The target, a PadR family transcriptional regulator from Mycobacteriaceae, posed a problem of mixed chemistry. Its largely helical site set aliphatic and aromatic side chains among acidic and basic ones, so a binder had to cover nonpolar surface without stranding charges away from water or a partner. The binder was a 72-residue minibinder with three helices. All structures and binding outcomes were computed, and none was tested by experiment.

Target sequence: MARFFRHGELPLVLLAILAQRPMHGYELMSELSRLFSAGGYRPSPGTVYPAVDALAAEGLLTGQSQEGRTVYRASEEGEQALSRRIDVLAGVELRTGVRFGGGDALEKILARFSARITPLAGRVDPTAVEEILDRAATEITSLDHTKNPGKEPNNGR

Starting binder sequence: SKELDDLIKGLEQFAQLGKDNGFKKFEDALKEAVKRLKENADNPSVSQKIMVAARFVLIRAAKDVSKALGLN

Predicted complex (target, then binder):
């Protein structure tokens, strides 16, 4: 098998993993192996670390030293870049069966979100939270997976 | 499929959270996403894009809420 990831996919996969939680390099290698090894992928430091370094140089990841190791996380710009290429990530999910941010991760996101929001029920004015959720609502309503207002509604046209 | 059904249940829980806390636009948007997923249940290329996008919008929103509340 010549290449497991197609052109441009590995950097986006790294962003998707790190958008969910920060990791140091060893954790990232372990997570790639956990997610993709059933499909025959064997992550290599010689491929993964240069891709991480390139993303950091572009400002799409940040790294912070903690206890002598670098912990990486997606930057705000990296999360925006990820959001612009959801089509690529969906393609990886369909081809590989791997799911980013699904299952257990989504349940944890719900629990965290509920813990932050529920105490506001007795508050006078949670305006900043409402603005954030209104933007999320706009993004969800504008999910432009079909980005073709010229009436290309079917996937087979 | 079980994956699509599980995501729909999750989105419905988020919509209920919005309803319980008075975030009407958020509630309505999540209900619309559920409707679109059901309408595209037999078209994986469309439904998968909606599912991935919804997951990451919610991840981003959770982070932004924490930041706005001063929770680093």
């Amino acid at each position: 098998m010549a290449r497991f990831f197609r052109h441009g996919e590995l950097p986006l996969v790294l962003l998707a993993i790190l958008a969910q939680r920060p990791m140091h390099g060893y954790e990232l290698m372990s997570e790639l192996s956990r997610l993709f090894s059933a499909g025959g992928y064997r992550p290599s430091p010689g491929t993964v670390y240069p891709a991480v370094d390139a993303l950091a140089a572009e400002g799409l990841l940040t790294g912070q030293s903690q206890e002598g190791r670098t912990v990486y996380r997606a930057s705000e710009e990296g999360e925006q870049a990820l959001s612009r290429r959801i089509d690529v990530l969906a393609g990886v999910e369909l081809r590989t069966g791997v799911r980013f941010g699904g299952g257990d991760a989504l349940e944890k996101i719900l629990a965290r979100f509920s813990a932050r929001i529920t105490p506001l029920a007795g508050r006078v004015d949670p305006t900043a939270v409402e603005e954030i959720l209104d933007r999320a609502a706009t993004e969800i309503t504008s999910l432009d997976h079909t980005k073709n207002p010229g009436k290309e509604p079917n996937n087979g046209r | 499929s079980k994956e699509l059904d599980d995501l729909i249940k999750g989105l419905e829980q988020f919509a209920q959270l919005g309803k319980d806390n008075g975030f009407k636009k958020f509630e309505d948007a999540l209900k619309e996403a559920v409707k679109r997923l059901k309408e595209n249940a037999d078209n994986p290329s469309v439904s998968q894009k909606i599912m991935v996008a919804a997951r990451f919008v919610l991840i981003r929103a959770a982070k932004d809420v924490s930041k706005a509340l001063g929770l680093n």

Each design was made from the incumbent, the best binder up to that point, and compared with it.

## Design 1: E3L

The E3L variant was predicted to bind about as tightly as the starting binder, which remained the incumbent. In helix 1, binder E3 had formed a salt bridge with target R99 while lying near the like charge of target E93. Leucine still touched R99 but removed both attraction and repulsion, which may have offset each other.

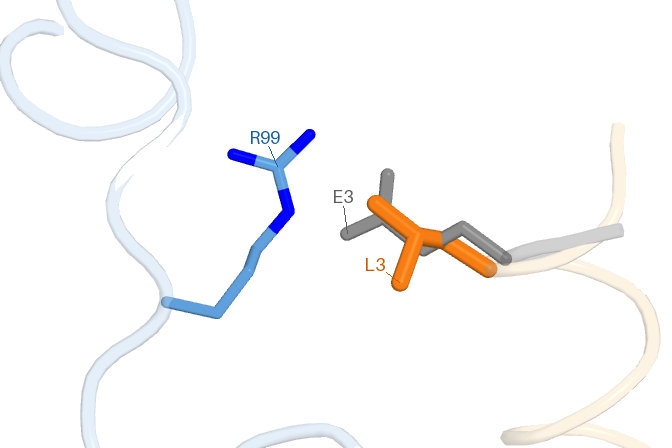
E3L beside target R99, with the old side chain in gray, the new one in orange and the target residue in blue. In every panel, a dashed line is a polar contact in that particular model; the discussion ignores those that don't recur across predictions.

## Design 2: L30Y and R55N

In silico, L30Y with R55N sharply lowered predicted affinity, and both were dropped. Binder R55, in helix 3, had paired with target E93, hydrogen-bonded to the backbone of target F100 and rested against G101 and G102. The shorter, neutral asparagine only grazed the target. In helix 2, tyrosine at binder position 30 traded target I140 for L133 and A137, with a hydrogen bond to the L133 backbone. Losing the arginine's network was a plausible cause, but neither change was tested alone.

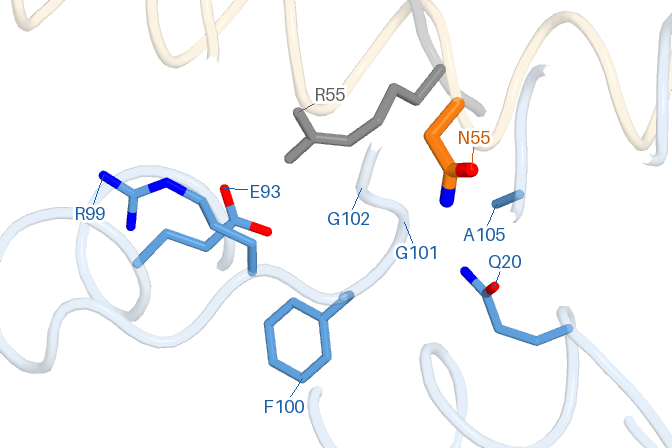
R55N among target Q20, E93, F100, G101 and G102.

## Design 3: R55K and R60E

R55K with R60E: a far worse binder by prediction, leaving the incumbent in place. These helix 3 arginines had formed salt bridges, binder R55 with target E93 and binder R60 with target E79. The variant could not be placed reliably on the target, so its contacts were unknown. Lysine lacks arginine's broad hydrogen-bonding group, and glutamate could repel E79; either or both may have mattered.

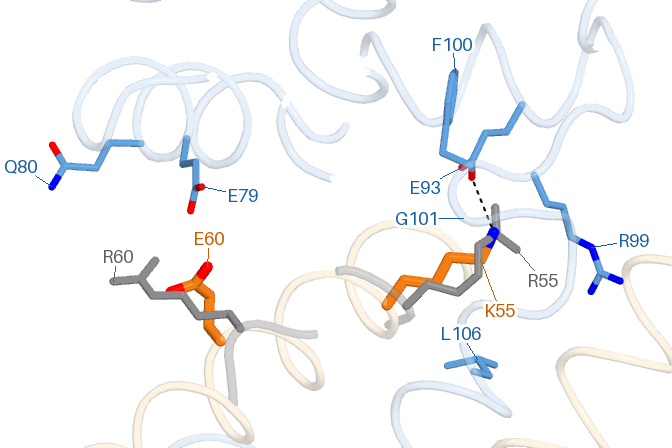
R55K and R60E with target E79, E93, F100 and G101.

## Design 4: K63A

The K63A variant was modeled as binding about as tightly as the incumbent and was not kept. Binder K63, in helix 3, had made a salt bridge with target E79 and a hydrogen bond to the backbone of target A19. Alanine made no lasting contact, suggesting that the lysine's bonds had offered little net benefit over interactions with water.

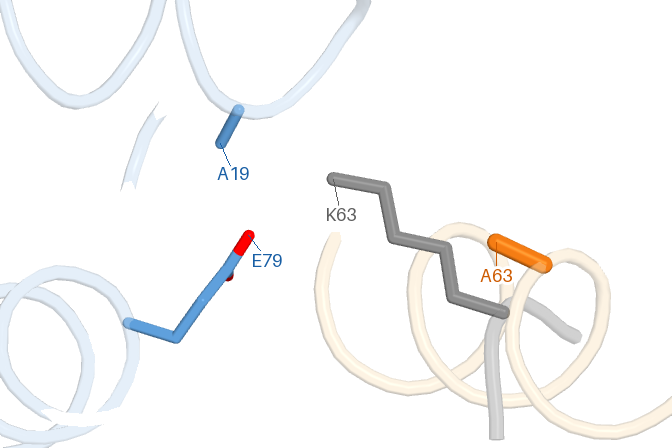
K63A near target A19 and E79.

## Design 5: D6E

In silico, D6E left expected affinity unaltered, and the aspartate stayed. Neither acid at this helix 1 position engaged the target steadily, which fitted the neutral result. A new contact elsewhere, between binder K49 and target A90, brought no evident advantage.

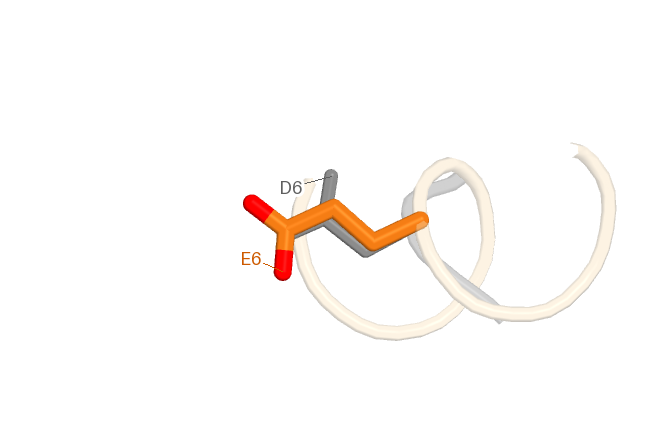
D6E, with no target residue close enough to be drawn.

## Design 6: S45E and K63R

S45E with K63R: a better binder by prediction, and the new incumbent. Both changes lay in helix 3. Binder position 45 only brushed target L94, as either serine or glutamate. Binder R63 retained the salt bridge to target E79 but lost the lysine's hydrogen bond to the target A19 backbone. These contacts did not explain the gain, and neither change could be credited alone.

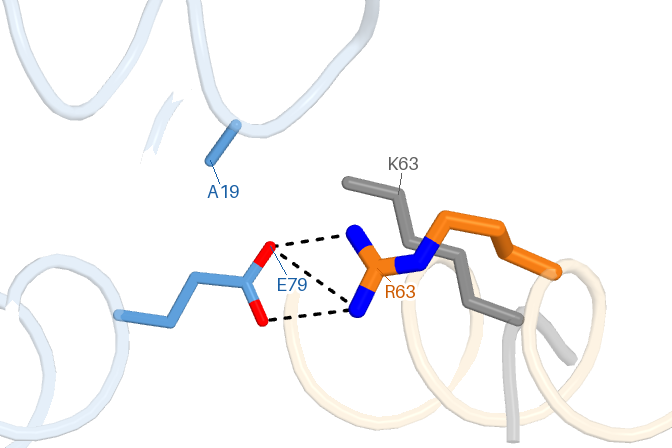
K63R near target A19 and E79.

## Design 7: V57A

The V57A variant was expected to bind about as tightly as the incumbent and was set aside. Binder V57, midway along helix 3, had rested against target A136, E139 and I140. Alanine still reached A136 and I140, so the valine's additional bulk appeared dispensable.

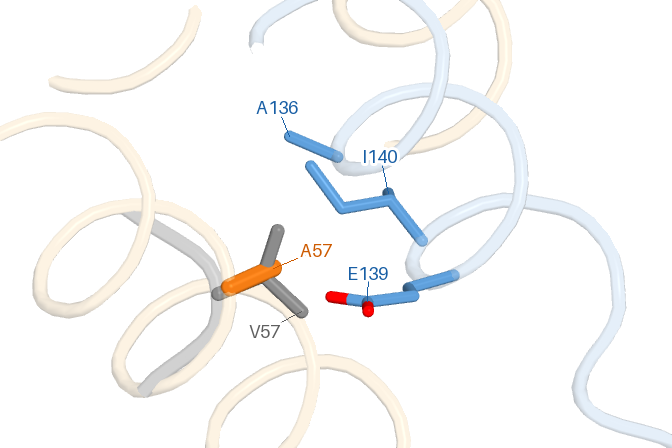
V57A facing target A136, E139 and I140.

## Design 8: L71V

In silico, L71V made no appreciable difference to predicted affinity, so leucine was retained. Binder L71 lay against target R116 from the loop after helix 3. Valine preserved that contact, suggesting that the shorter nonpolar side chain served equally well.

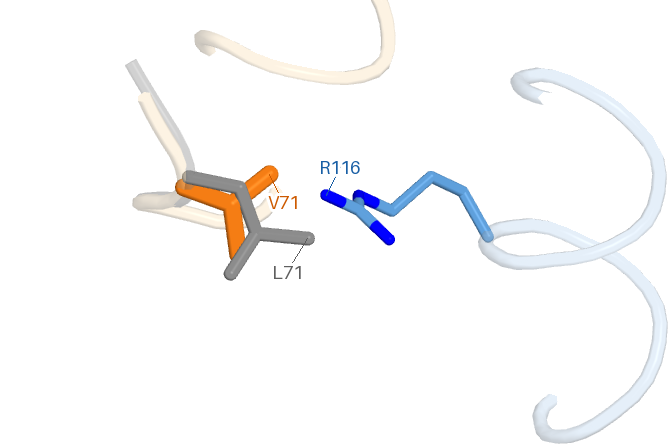
L71V beside target R116.

## Design 9: V52H and S66D

V52H with S66D: a worse binder in the model, and not carried forward. In helix 3, binder V52 had nestled among target I86, L89, A90 and E93. Histidine lost I86 and L89, while reaching target R99 and hydrogen-bonding to E93; binder Q48 lost its own hydrogen bond to E93. Further along, binder D66 replaced serine's hydrogen bond to target R116 with salt bridges to R112 and R116. The new polar bonds may not have repaid the lost nonpolar packing, although the pair of changes left the cause unresolved.

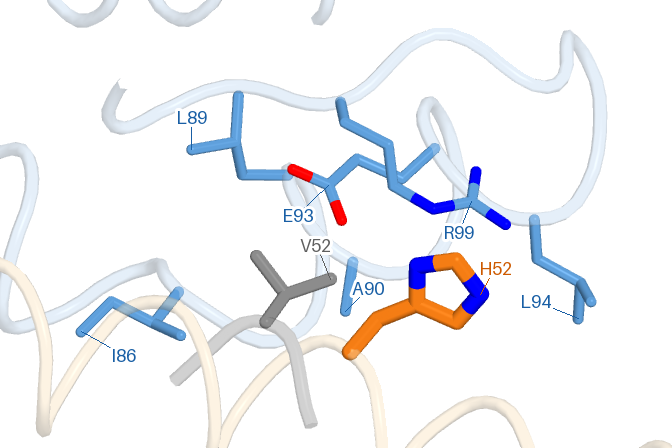
V52H among target I86, L89, A90, E93 and R99.

## Design 10: A29H

The A29H variant was predicted to bind less tightly than the incumbent and was discarded. Binder A29, in helix 2, had sat against target A137 and I140. Histidine kept A137 and added a hydrogen bond to target T138 and a backbone hydrogen bond with T141, but both it and binder L30 lost touch with target I140. The larger side chain probably disturbed a close fit between the helices.

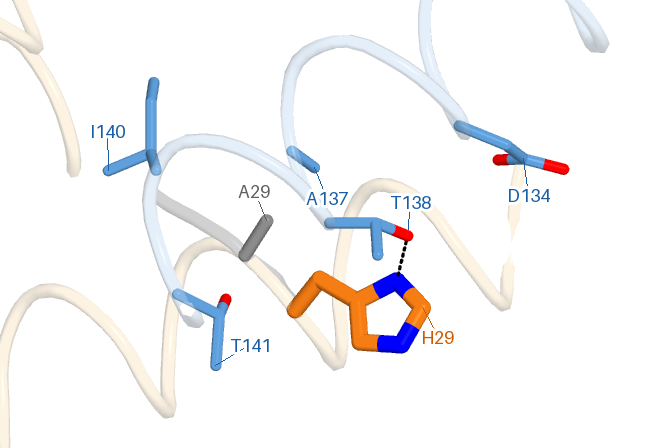
A29H beside target A137, T138, I140 and T141.

## Design 11: L71R

In silico, L71R left expected affinity about the same and was not adopted. Where the leucine in the binder's terminal loop had leaned on target R116, arginine scarcely reached it. Taken with L71V, this suggested that the contact contributed little.

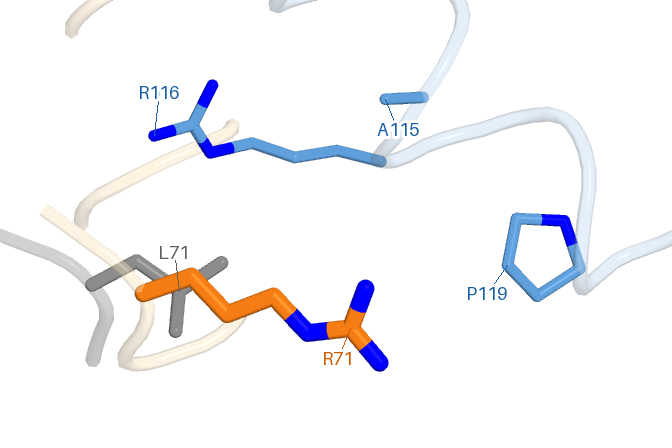
L71R near target A115, R116 and P119.

## Design 12: A53M

A53M: no predicted change in binding, so the incumbent stood. Binder A53, in helix 3, had touched target L143, and the flexible methionine extended to target S83 and I86 as well. Meanwhile, binder L30 lost target I140 and binder L71 lost target R116. Local gains may have been balanced by losses elsewhere.

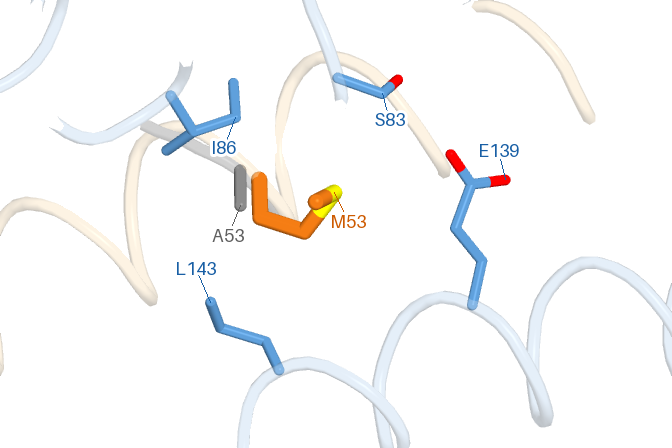
A53M among target S83, I86, E139 and L143.

## Design 13: F14I

The F14I variant was predicted to bind more tightly than the incumbent and replaced it. Binder F14, in helix 1, had covered target L106, I109, L110 and F113, whereas isoleucine met only L110 and F113. Elsewhere, binder F23 gained target L120 and binder A62 gained target R112, while losses included binder V65 against target F113. A smaller, still hydrophobic side chain may have let the helices settle more favorably, since the local contacts alone did not account for the improvement.

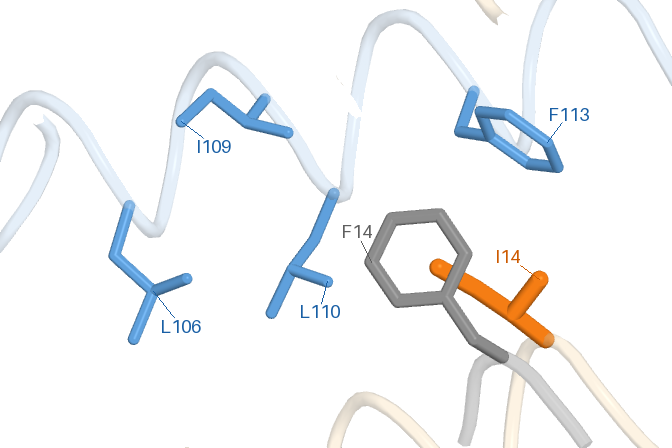
F14I against target L106, I109, L110 and F113.

## Design 14: K49R and D64E

In silico, K49R with D64E lowered predicted affinity, and neither was kept. Both changes lengthened a helix 3 side chain while preserving its charge. Binder R49 still met target D87 and A90 and added a hydrogen bond to the target H145 backbone. Binder E64 still met target I132 and added a salt bridge to R135. However, binder I59 lost target Q20 and binder A61 lost target F113. That lost packing may have outweighed the polar gains, with neither change's share established.

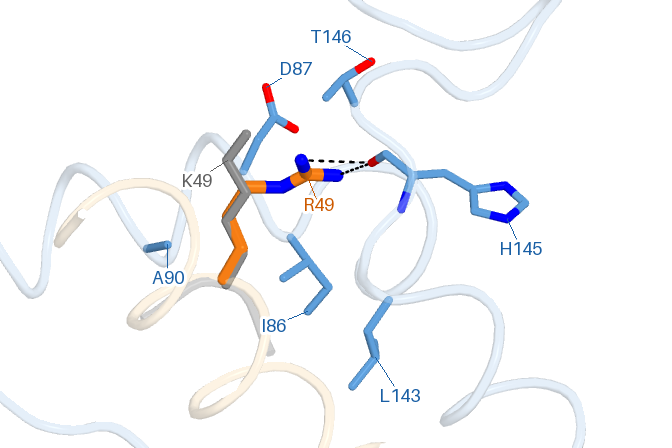
K49R near target D87, A90 and H145.

## Design 15: V57F

V57F: no change in modeled binding, and valine stayed. Like alanine before it, phenylalanine at this helix 3 position kept target A136 and I140 and lost E139. With a smaller and a larger residue each proving neutral, the position seemed tolerant of nonpolar side chains of quite different sizes.

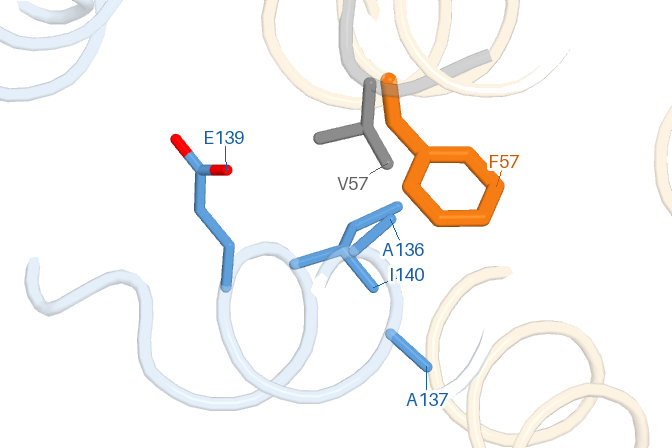
V57F facing target A136, E139 and I140.

## Design 16: R60N

The R60N variant was computed to bind less tightly than the incumbent and was dropped. In the incumbent, binder R60 reached from helix 3 to form salt bridges with target E79 and E139 and a hydrogen bond with S83. Asparagine held no stable contact. This single change pointed to a need for length and positive charge between the target's acids, consistent with the earlier design containing R60E.

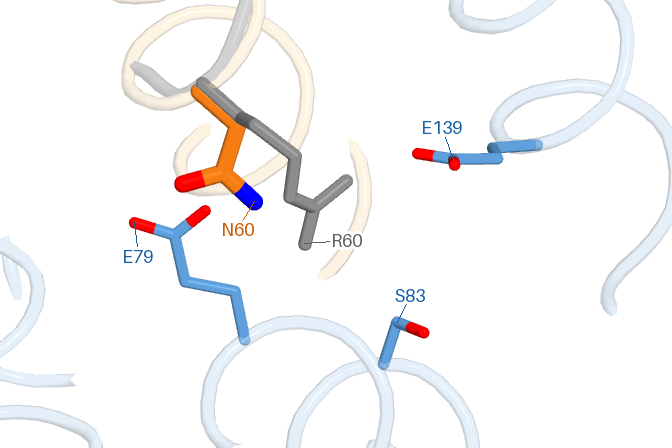
R60N with target E79, S83 and E139.

## Design 17: I50L

In silico, I50L did not shift expected affinity, so isoleucine remained. Binder I50, in helix 3, had only skimmed target L143, and leucine made fuller contact with it. Binder N72 also gained a backbone hydrogen bond with target R112. Neither addition seemed to distinguish these similarly hydrophobic isomers.

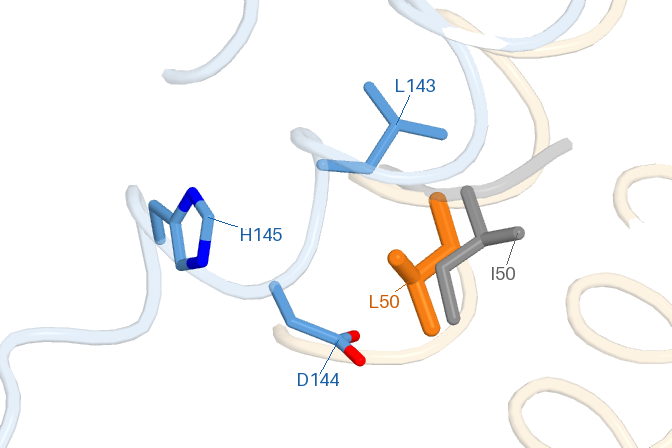
I50L near target L143, D144 and H145.

## Design 18: A53K

A53K: no change in predicted binding, and no new incumbent. Binder A53 by now touched both target I86 and L143. Lysine kept these and reached target E139, hydrogen-bonding to its backbone without forming a salt bridge. The cost of confining a flexible, charged side chain may have canceled the benefit.

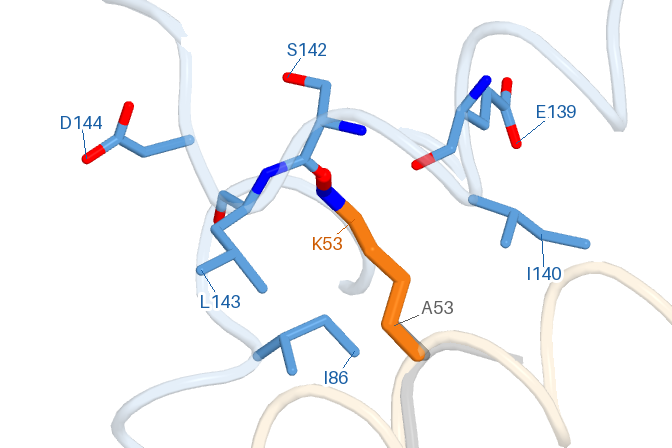
A53K among target I86, E139 and L143.

## Design 19: A53H

The A53H variant was predicted to bind more tightly than the incumbent and was kept. Histidine contacted target I86 and L143, just as alanine had. Elsewhere, binder Q13 regained target L110, binder E32 met target T141 and binder R36 hydrogen-bonded to the T141 backbone, while binder K49 lost target A90. Methionine and lysine had been neutral against their respective incumbents, so bulk alone was an unlikely explanation. The compact ring may have fitted better, or shifted helix 2 toward the target.

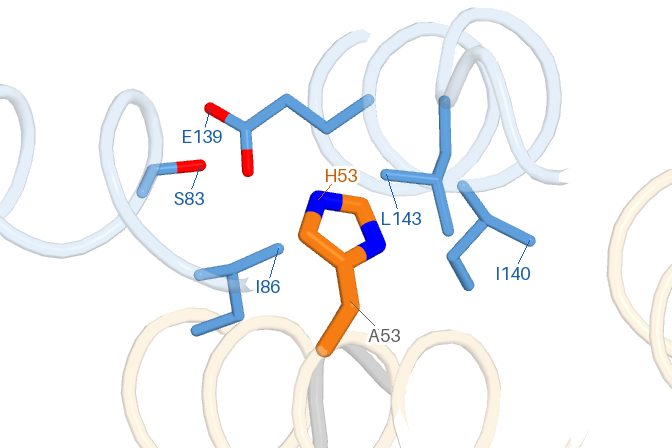
A53H among target S83, I86, E139 and L143.

## The resulting binder

Design 19 was the best overall. It carried F14I, S45E, A53H and K63R, had a confidently modeled interface, and was predicted to bind far better than the starting binder.

Final binder sequence: SKELDDLIKGLEQIAQLGKDNGFKKFEDALKEAVKRLKENADNPEVSQKIMVHARFVLIRAARDVSKALGLN

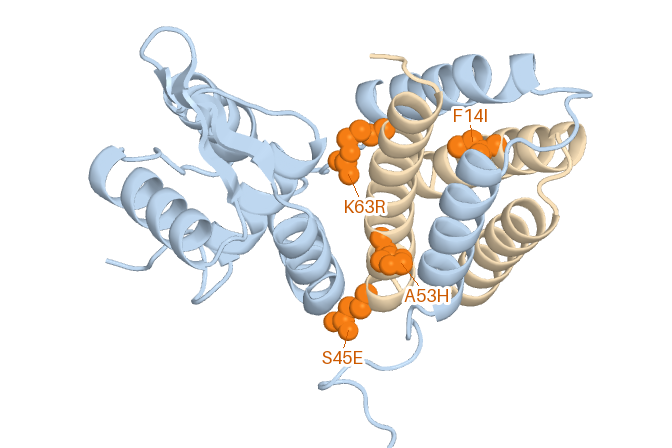
The whole final complex, with the target in pale blue, the binder in pale orange and the side chains that differ from the start as orange spheres.

## What this target wanted

The predictions favored a binder whose helix 3 presented long, positive side chains to the target's acids. The clearest case was binder R60, between target E79 and E139. Binder R55, joining target E93 and the F100 backbone, also appeared important, although both of its replacements came with a second change. Binder R63 and E45 were favored as a pair, but alanine had been tolerated at position 63.

Around these charges, the favored models had closely fitted nonpolar surfaces. Isoleucine was preferred to phenylalanine at binder position 14, against target L110 and F113. Histidine was the preferred residue tried at binder position 53, against target I86 and L143, while the small alanine suited binder position 29. Binder V52 and F56 covered the patch around target L89, and binder L17, F23 and F26 lined the surface around target F113 and L133; of these binder residues, only V52 was varied. Binder positions 3, 6, 50, 57 and 71 accepted the changes tried.

The predictions argued against removing or reversing the charge at binder position 60 and against crowding position 29. Less directly, they discouraged replacing binder R55, and they disfavored the pairs V52H with S66D and K49R with D64E. Additional hydrogen bonds or salt bridges were a poor guide to predicted affinity when they came at the expense of existing nonpolar packing.